Reshaping a nanobody against a DapH/DapD/GlmU-related protein

The starting design is a 118-residue nanobody that lays its three binding loops, the CDRs, across short strands and neighbouring loops of its target, a DapH/DapD/GlmU-related protein from Bacteroidaceae.

Target sequence: MIWHKRSSSAYIKYLRKKGIHIGEHCIIRAPRTARIDVSRPSLVTIGNNVDMNMNFQILTHDWASLVFRTKYNDFVNSSGHVTIGNNIYFGTNVVVLKGVTIGDNCVIGACSLVTKNIPANSVAAGVPCRGDMLNR

Starting nanobody: QVQLVETGGGLVQAGGSLRLSCATSGFTFGIIMQGWYRQAPGKERELVASIFSSGSINYADSVKGRFTISRDNAKNTISLEMNSLKPDDTAVYYCNIVQEYGGLRNNWGQGTQVTVSS

In silico complex, binder last:
Amino acid sequence: MIWHKRSSSAYIKYLRKKGIHIGEHCIIRAPRTARIDVSRPSLVTIGNNVDMNMNFQILTHDWASLVFRTKYNDFVNSSGHVTIGNNIYFGTNVVVLKGVTIGDNCVIGACSLVTKNIPANSVAAGVPCRGDMLNR
Amino acid sequence: QVQLVETGGGLVQAGGSLRLSCATSGFTFGIIMQGWYRQAPGKERELVASIFSSGSINYADSVKGRFTISRDNAKNTISLEMNSLKPDDTAVYYCNIVQEYGGLRNNWGQGTQVTVSS
Repeated sequence: MIWHKRSSSAYIKYLRKKGIHIGEHCIIRAPRTARIDVSRPSLVTIGNNVDMNMNFQILTHDWASLVFRTKYNDFVNSSGHVTIGNNIYFGTNVVVLKGVTIGDNCVIGACSLVTKNIPANSVAAGVPCRGDMLNR
Repeated sequence: QVQLVETGGGLVQAGGSLRLSCATSGFTFGIIMQGWYRQAPGKERELVASIFSSGSINYADSVKGRFTISRDNAKNTISLEMNSLKPDDTAVYYCNIVQEYGGLRNNWGQGTQVTVSS
């Protein structure tokens, strides 16, 4: 067992210690299954009241840069911010890719791949993740 | 399928109080969020208060300290206690339930009118 993944609170404390901003009243329900990129912690912001279920993933990079590093003398940048707002539910097996902003008051359904921004007040799911507005 | 029925709307003077109730029935498994939204004429529907299955509660800034959402699982109801009402609170209030059981379902009641006179 990885010690910092023994509980939701321990894992969140570890992520904050690494420099990821995580607001109050968040839960990571199965921390051993979670993969939140800590390689550049300043790229990740998570707001308040965020519920993250099993197998939750945040990717701030893609790994194509390893191929280009070798060929082009170690220079390719393919990272992007992930900004997650407040009052959000993530179902099981949700993946959030680099460059995505998710607005406040959203429900992201299970097995969703979030490739683009999700406006506030959305109920969204799928591959790619798409949604309807709660305020419409 | 879930059914939502709002009650408790009406006409009230500014400074007054109302309590809205939303009775839920039918298929109630997989609820992940329940709440109250409101829509005034010519405006978009807006969040008033929500409660996640975890018990986490969110309020719109415009109603914080005046409105209280509550949930009674034994009676399958959610309620909105509205105090210190203002004319700007005039709207149709909708009960909302979001479920995930196989897929996402976003369910709305028919709405109940709240009118706050000055």

Residues are numbered sequentially along each chain, without an antibody scheme. All structures and outcomes here come from computation, and none has been measured.

In CDR1, I32 and M33 rest on target V107, with I32 also reaching target Y89. In CDR2, F52 covers target N87, I88 and Y89, and N58 meets target N87. In CDR3, V98 sits against target V107 and V123, while L104 lies along target G109 and V123 to A125. Binder E100 touches target G109 and A110 and hydrogen-bonds to the latter's backbone. Framework W108 leans on target L134.

Each round makes replacements in the best design so far, called the incumbent, and is judged against it.

Problem 1. Does the E100N variant hold on to the target more tightly?

Solution. Seemingly not; its predicted grip loosens greatly, and the starting design stays. The CDR3 glutamate reaches the backbone of target A110, which the shorter asparagine may fail to do. The variant cannot be placed reliably on the target, however, so the cause is uncertain.

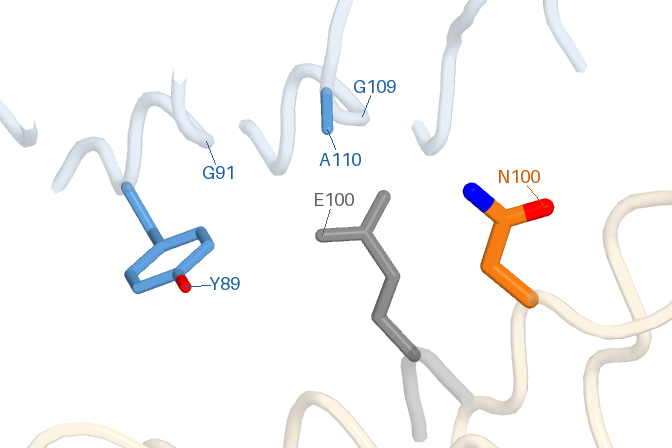
E100N beside target Y89, G91, G109 and A110, with the old side chain gray, the new one orange and target residues blue. The close-ups each come from a single predicted structure, whose polar contacts are dashed; the text goes by what most predictions agree on, which may be fewer bonds.

Problem 2. How is the thermodynamic favourability of binding affected by S50Y?

Solution. It is predicted to fall steeply, so the replacement is dropped. S50 in CDR2 has no consistent partner on the target, and with tyrosine no dependable binding arrangement emerges. One possibility is that the large ring finds no room.

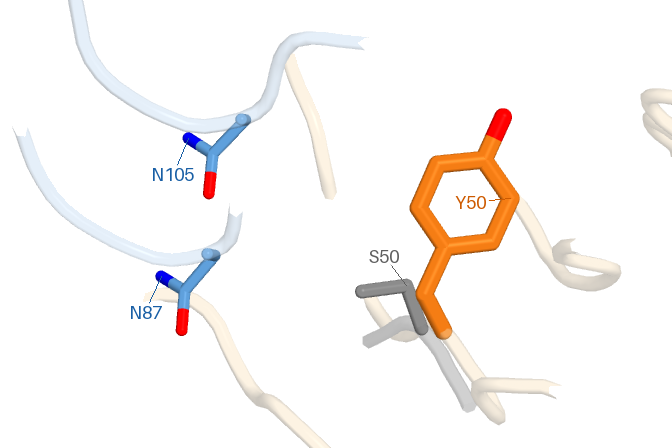
S50Y with target N87 and N105.

Problem 3. Should F52D be avoided?

Solution. Yes, predicted binding drops sharply, and the incumbent stands. The CDR2 phenylalanine spreads over target N87, I88 and Y89, whereas the aspartate variant has no trustworthy placement. A short, charged side chain probably covers this patch poorly and is costly to remove from water.

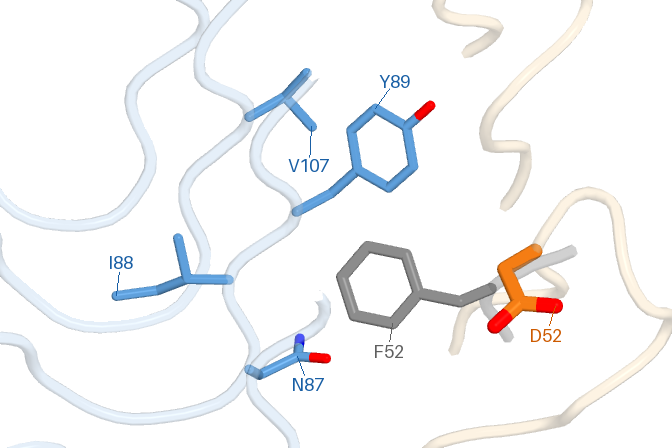
F52D with target N87, I88, Y89 and V107.

Problem 4. Does the F52M variant hold on to the target more tightly?

Solution. Seemingly yes; predicted binding improves, and this becomes the incumbent. Methionine keeps the contact with target N87 and, in this model, trades target I88 and Y89 for V107. A flexible nonpolar chain may follow the strand surface better than a rigid ring.

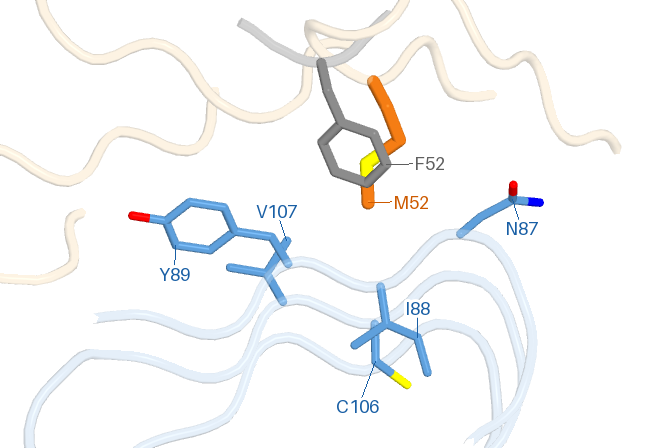
F52M with target N87, I88, Y89 and V107.

Problem 5. What does S56G do to the favourability of binding?

Solution. It is essentially unaffected in the prediction, and serine stays. S56 in CDR2 hydrogen-bonds to target N87, while glycine only grazes target N49 and N87. That bond appears to be worth little overall, perhaps because water can satisfy the same groups.

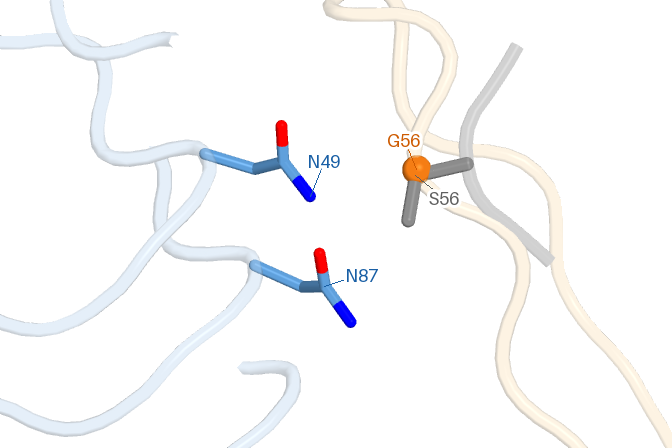
S56G with target N49 and N87.

Problem 6. Should T28I/S54R be avoided?

Solution. No, the pair boosts predicted binding, and both replacements are carried forward. Position 28 in CDR1 makes no lasting contact before or after. In CDR2, S54 is similarly idle, but arginine hydrogen-bonds to the backbone of target H25, lies against target I27 and D51, and forms a salt bridge with that aspartate. These gains plausibly outweigh the nearby positive charge of target R29, although this round alone cannot separate the two replacements.

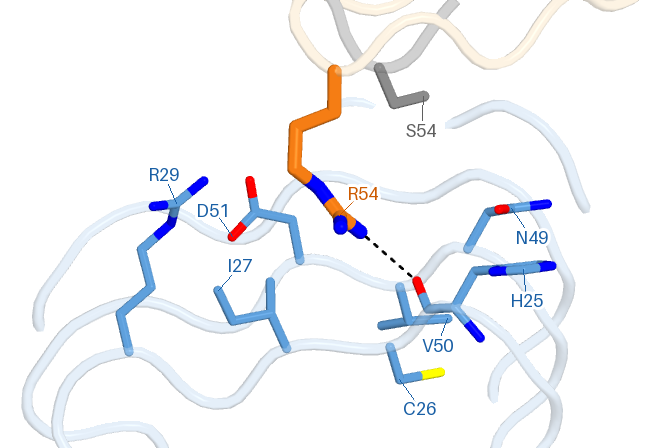
S54R with target H25, I27, R29 and D51.

Problem 7. Does the E100G variant grip the target more tightly?

Solution. Seemingly not; its computed grip stays similar, and the incumbent keeps E100. Glycine gives up hydrogen bonds to target Y89 and the A110 backbone, along with packing at target G109 and A110. Binder V98 and N106 also lose contacts, while binder M52 gains one with target V107. The contacts do not explain why this costs so little, and they show that lost reach alone cannot account for E100N.

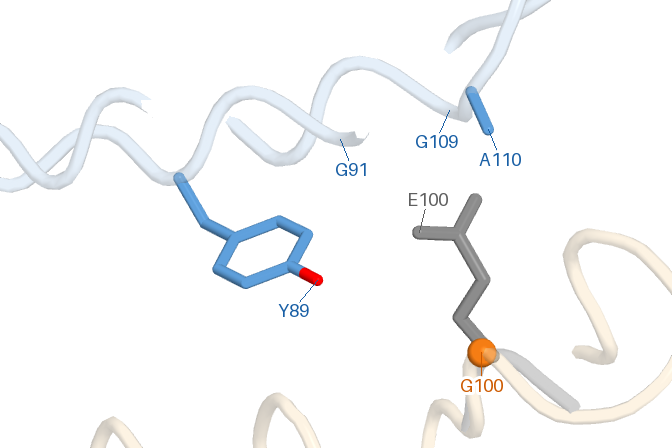
E100G with target Y89, G91, G109 and A110.

Problem 8. How is the thermodynamic favourability of binding affected by M52Y/N106Y?

Solution. It is predicted to go down, and neither replacement is kept. Binder Y52 still touches target N87 and adds hydrogen bonds to the backbones of target N87 and C106. In CDR3, Y106 retains target V123 but exchanges asparagine's packing and backbone bond at target M133 for a hydrogen bond to target D132. The framework gains contacts with target L134 and R136, while binder L104 leaves target V107. The rings may shift the fit unfavourably despite the new bonds, but neither can be blamed individually.

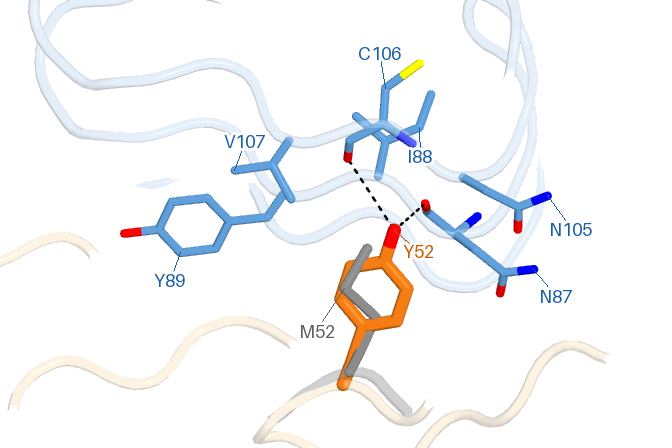
M52Y with target N87, Y89, C106 and V107.

Problem 9. Should S56D be avoided?

Solution. Yes, modelled binding drops, so serine remains. Aspartate still touches target N49 but loses the hydrogen bond to target N87, and binder W108 parts from target L134. Since glycine gives up the same bond harmlessly in round 5, the added charge or bulk is the likelier cause.

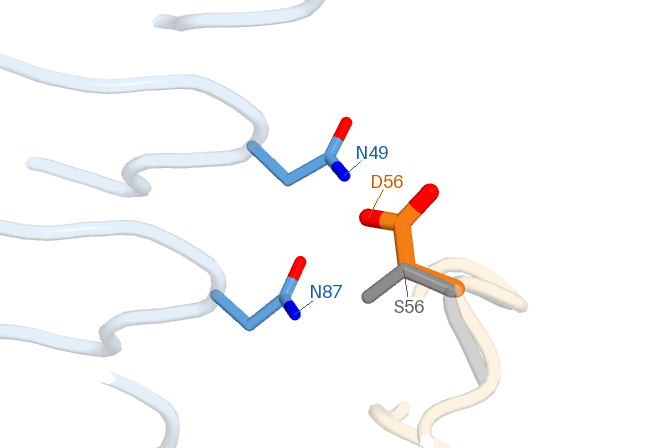
S56D with target N49 and N87.

Problem 10. Does the R54S/S56G variant hold on more tightly?

Solution. Seemingly not; its predicted grip loosens, and the pair is set aside. Arginine's links to target H25, I27 and D51 give way to a serine hydrogen bond with target N49. Binder G56 loses the bond to target N87 and merely brushes the surface. The earlier tolerance of S56G points towards position 54, though here both change together.

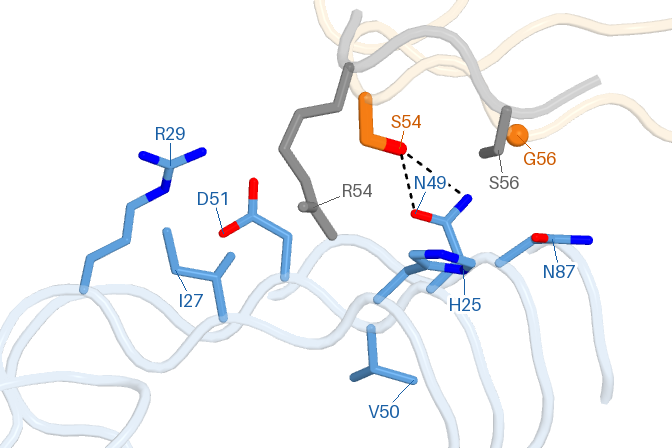
R54S/S56G with target H25, I27, N49, D51 and N87.

Problem 11. How does R54S alone affect the favourability of binding?

Solution. It goes down in the prediction, and arginine stays. Serine finds no stable partner to replace the backbone bond at target H25, the packing at target I27 or the salt bridge to target D51. Because binder I28 is still present, this isolates a contribution from R54, whose length and charge seem to suit the patch.

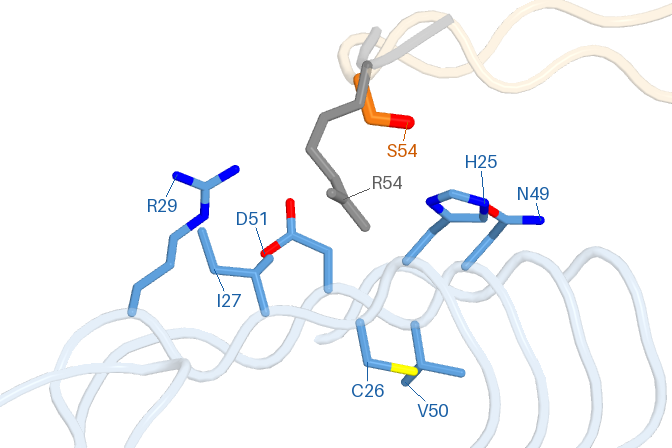
R54S with target H25, I27, R29 and D51.

Problem 12. Should L104Y/N106Q be avoided?

Solution. Yes, predicted binding drops heavily, and the incumbent is unchanged. Binder L104 spans target V107, G109 and V123, whereas tyrosine keeps only G109. Binder Q106 retains target V123 but loses both packing and the backbone bond at target M133. Binder V98 and E100 shed contacts too, suggesting that CDR3 as a whole sits less well. Either replacement, or both, could be responsible.

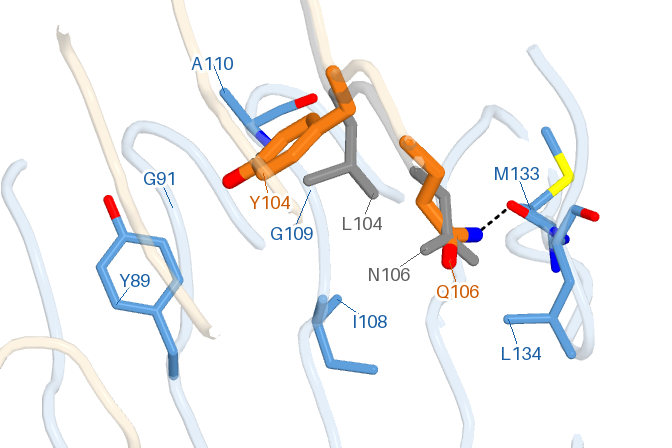
L104Y/N106Q with target Y89, G109, A110, M133 and L134.

Problem 13. Does the E100F variant hold on to the target more tightly?

Solution. Seemingly not; its modelled grip is far looser, and glutamate is retained. Phenylalanine loses the hydrogen bonds to target Y89 and A110 and settles against nothing in return. Binder L104 also leaves target G109, and binder N106 loses its bond to target M133. Given that glycine is tolerated, an ill-matched side chain here, whether phenylalanine or asparagine, may be more disruptive than having none.

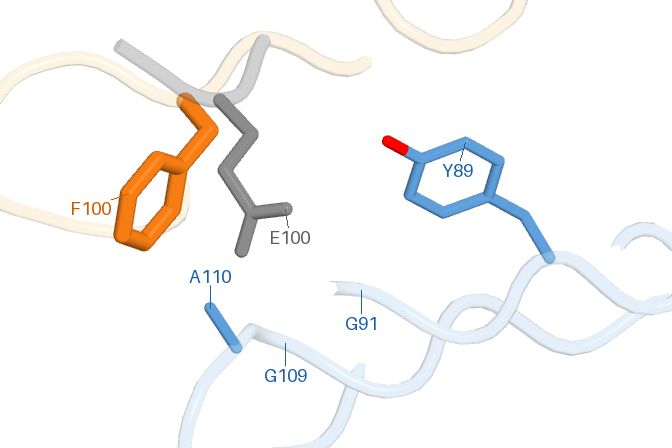
E100F with target Y89, G91, G109 and A110.

Problem 14. How is the thermodynamic favourability of binding affected by V98F?

Solution. It is computed to go down, so valine stays. This CDR3 residue bridges target V107 and V123, while phenylalanine keeps V123 and swaps V107 for target L134. Some contacts appear elsewhere, but binder S56, L104 and N106 lose packing at target N49, G109 and V123, respectively. The ring is probably too bulky to preserve the original seating.

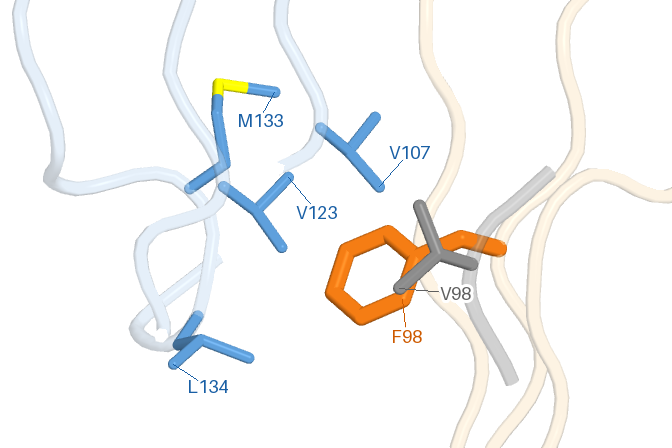
V98F with target V107, V123, M133 and L134.

Problem 15. Should N107S be avoided?

Solution. Not necessarily; it is predicted to be neutral, and the incumbent stands. Binder N107 in CDR3 only skims target R136, and serine makes no persistent contact. Elsewhere, binder S50 takes over from binder N58 in bonding to target N105, and binder W108 leaves target L134. The position appears peripheral.

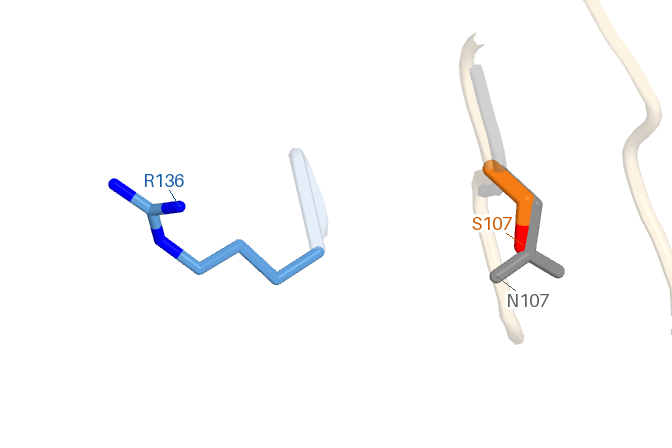
N107S with target R136.

Problem 16. Does the M33R variant hold on to the target more tightly?

Solution. Seemingly yes; its predicted grip tightens, and it becomes the incumbent. In CDR1, arginine preserves methionine's contact with target V107 and adds hydrogen bonds to the backbones of target N105 and N121. Binder S50 replaces binder N58 in bonding to target N105, and binder L104 leaves target V107. Arginine's hydrocarbon stem likely does methionine's job while its tip donates bonds to backbone carbonyls.

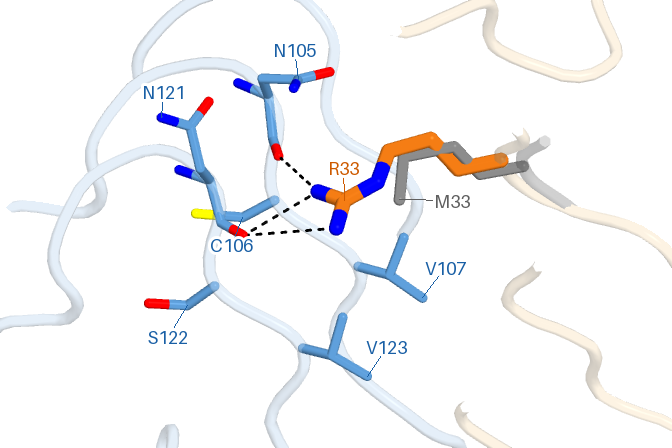
M33R with target N105, V107, N121 and V123.

The best design overall carries T28I/M33R/F52M/S54R and is predicted to bind far better than the starting nanobody.

Final sequence: QVQLVETGGGLVQAGGSLRLSCATSGFIFGIIRQGWYRQAPGKERELVASIMSRGSINYADSVKGRFTISRDNAKNTISLEMNSLKPDDTAVYYCNIVQEYGGLRNNWGQGTQVTVSS

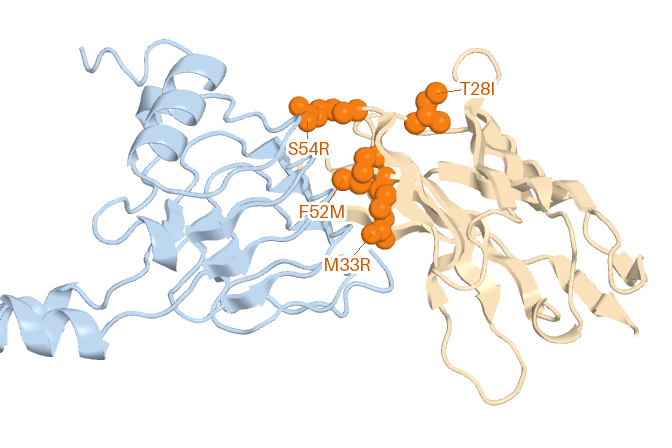
The whole final complex, with the target pale blue, the binder pale orange and side chains that differ from the start as orange spheres.

The predictions favour a binder that covers target Y89, V107 and V123 and their surroundings with moderately sized nonpolar side chains, supplied here by I32, M52, V98 and L104. At binder position 52, flexible methionine does better than phenylalanine. Around this core, they favour long hydrogen-bond donors: binder R33 reaches the backbones of target N105 and N121, and binder R54 reaches that of target H25 while lying against target I27 and D51. Its salt bridge is absent from the final model, so charge pairing may be only part of its value. Binder I28 has no demonstrated benefit of its own.

The predictions also support keeping binder positions 50 and 56 small and uncharged, with glutamate or glycine at 100 and asparagine at 106, where it bonds to the backbone of target M133. They disfavour aspartate at binder positions 52 and 56, tyrosine at 50, phenylalanine at 98, asparagine or phenylalanine at 100, and the pairs M52Y/N106Y and L104Y/N106Q. Every variant that introduces an aromatic ring is predicted to bind worse, which suggests that this surface rewards flexible reach more than rigid bulk.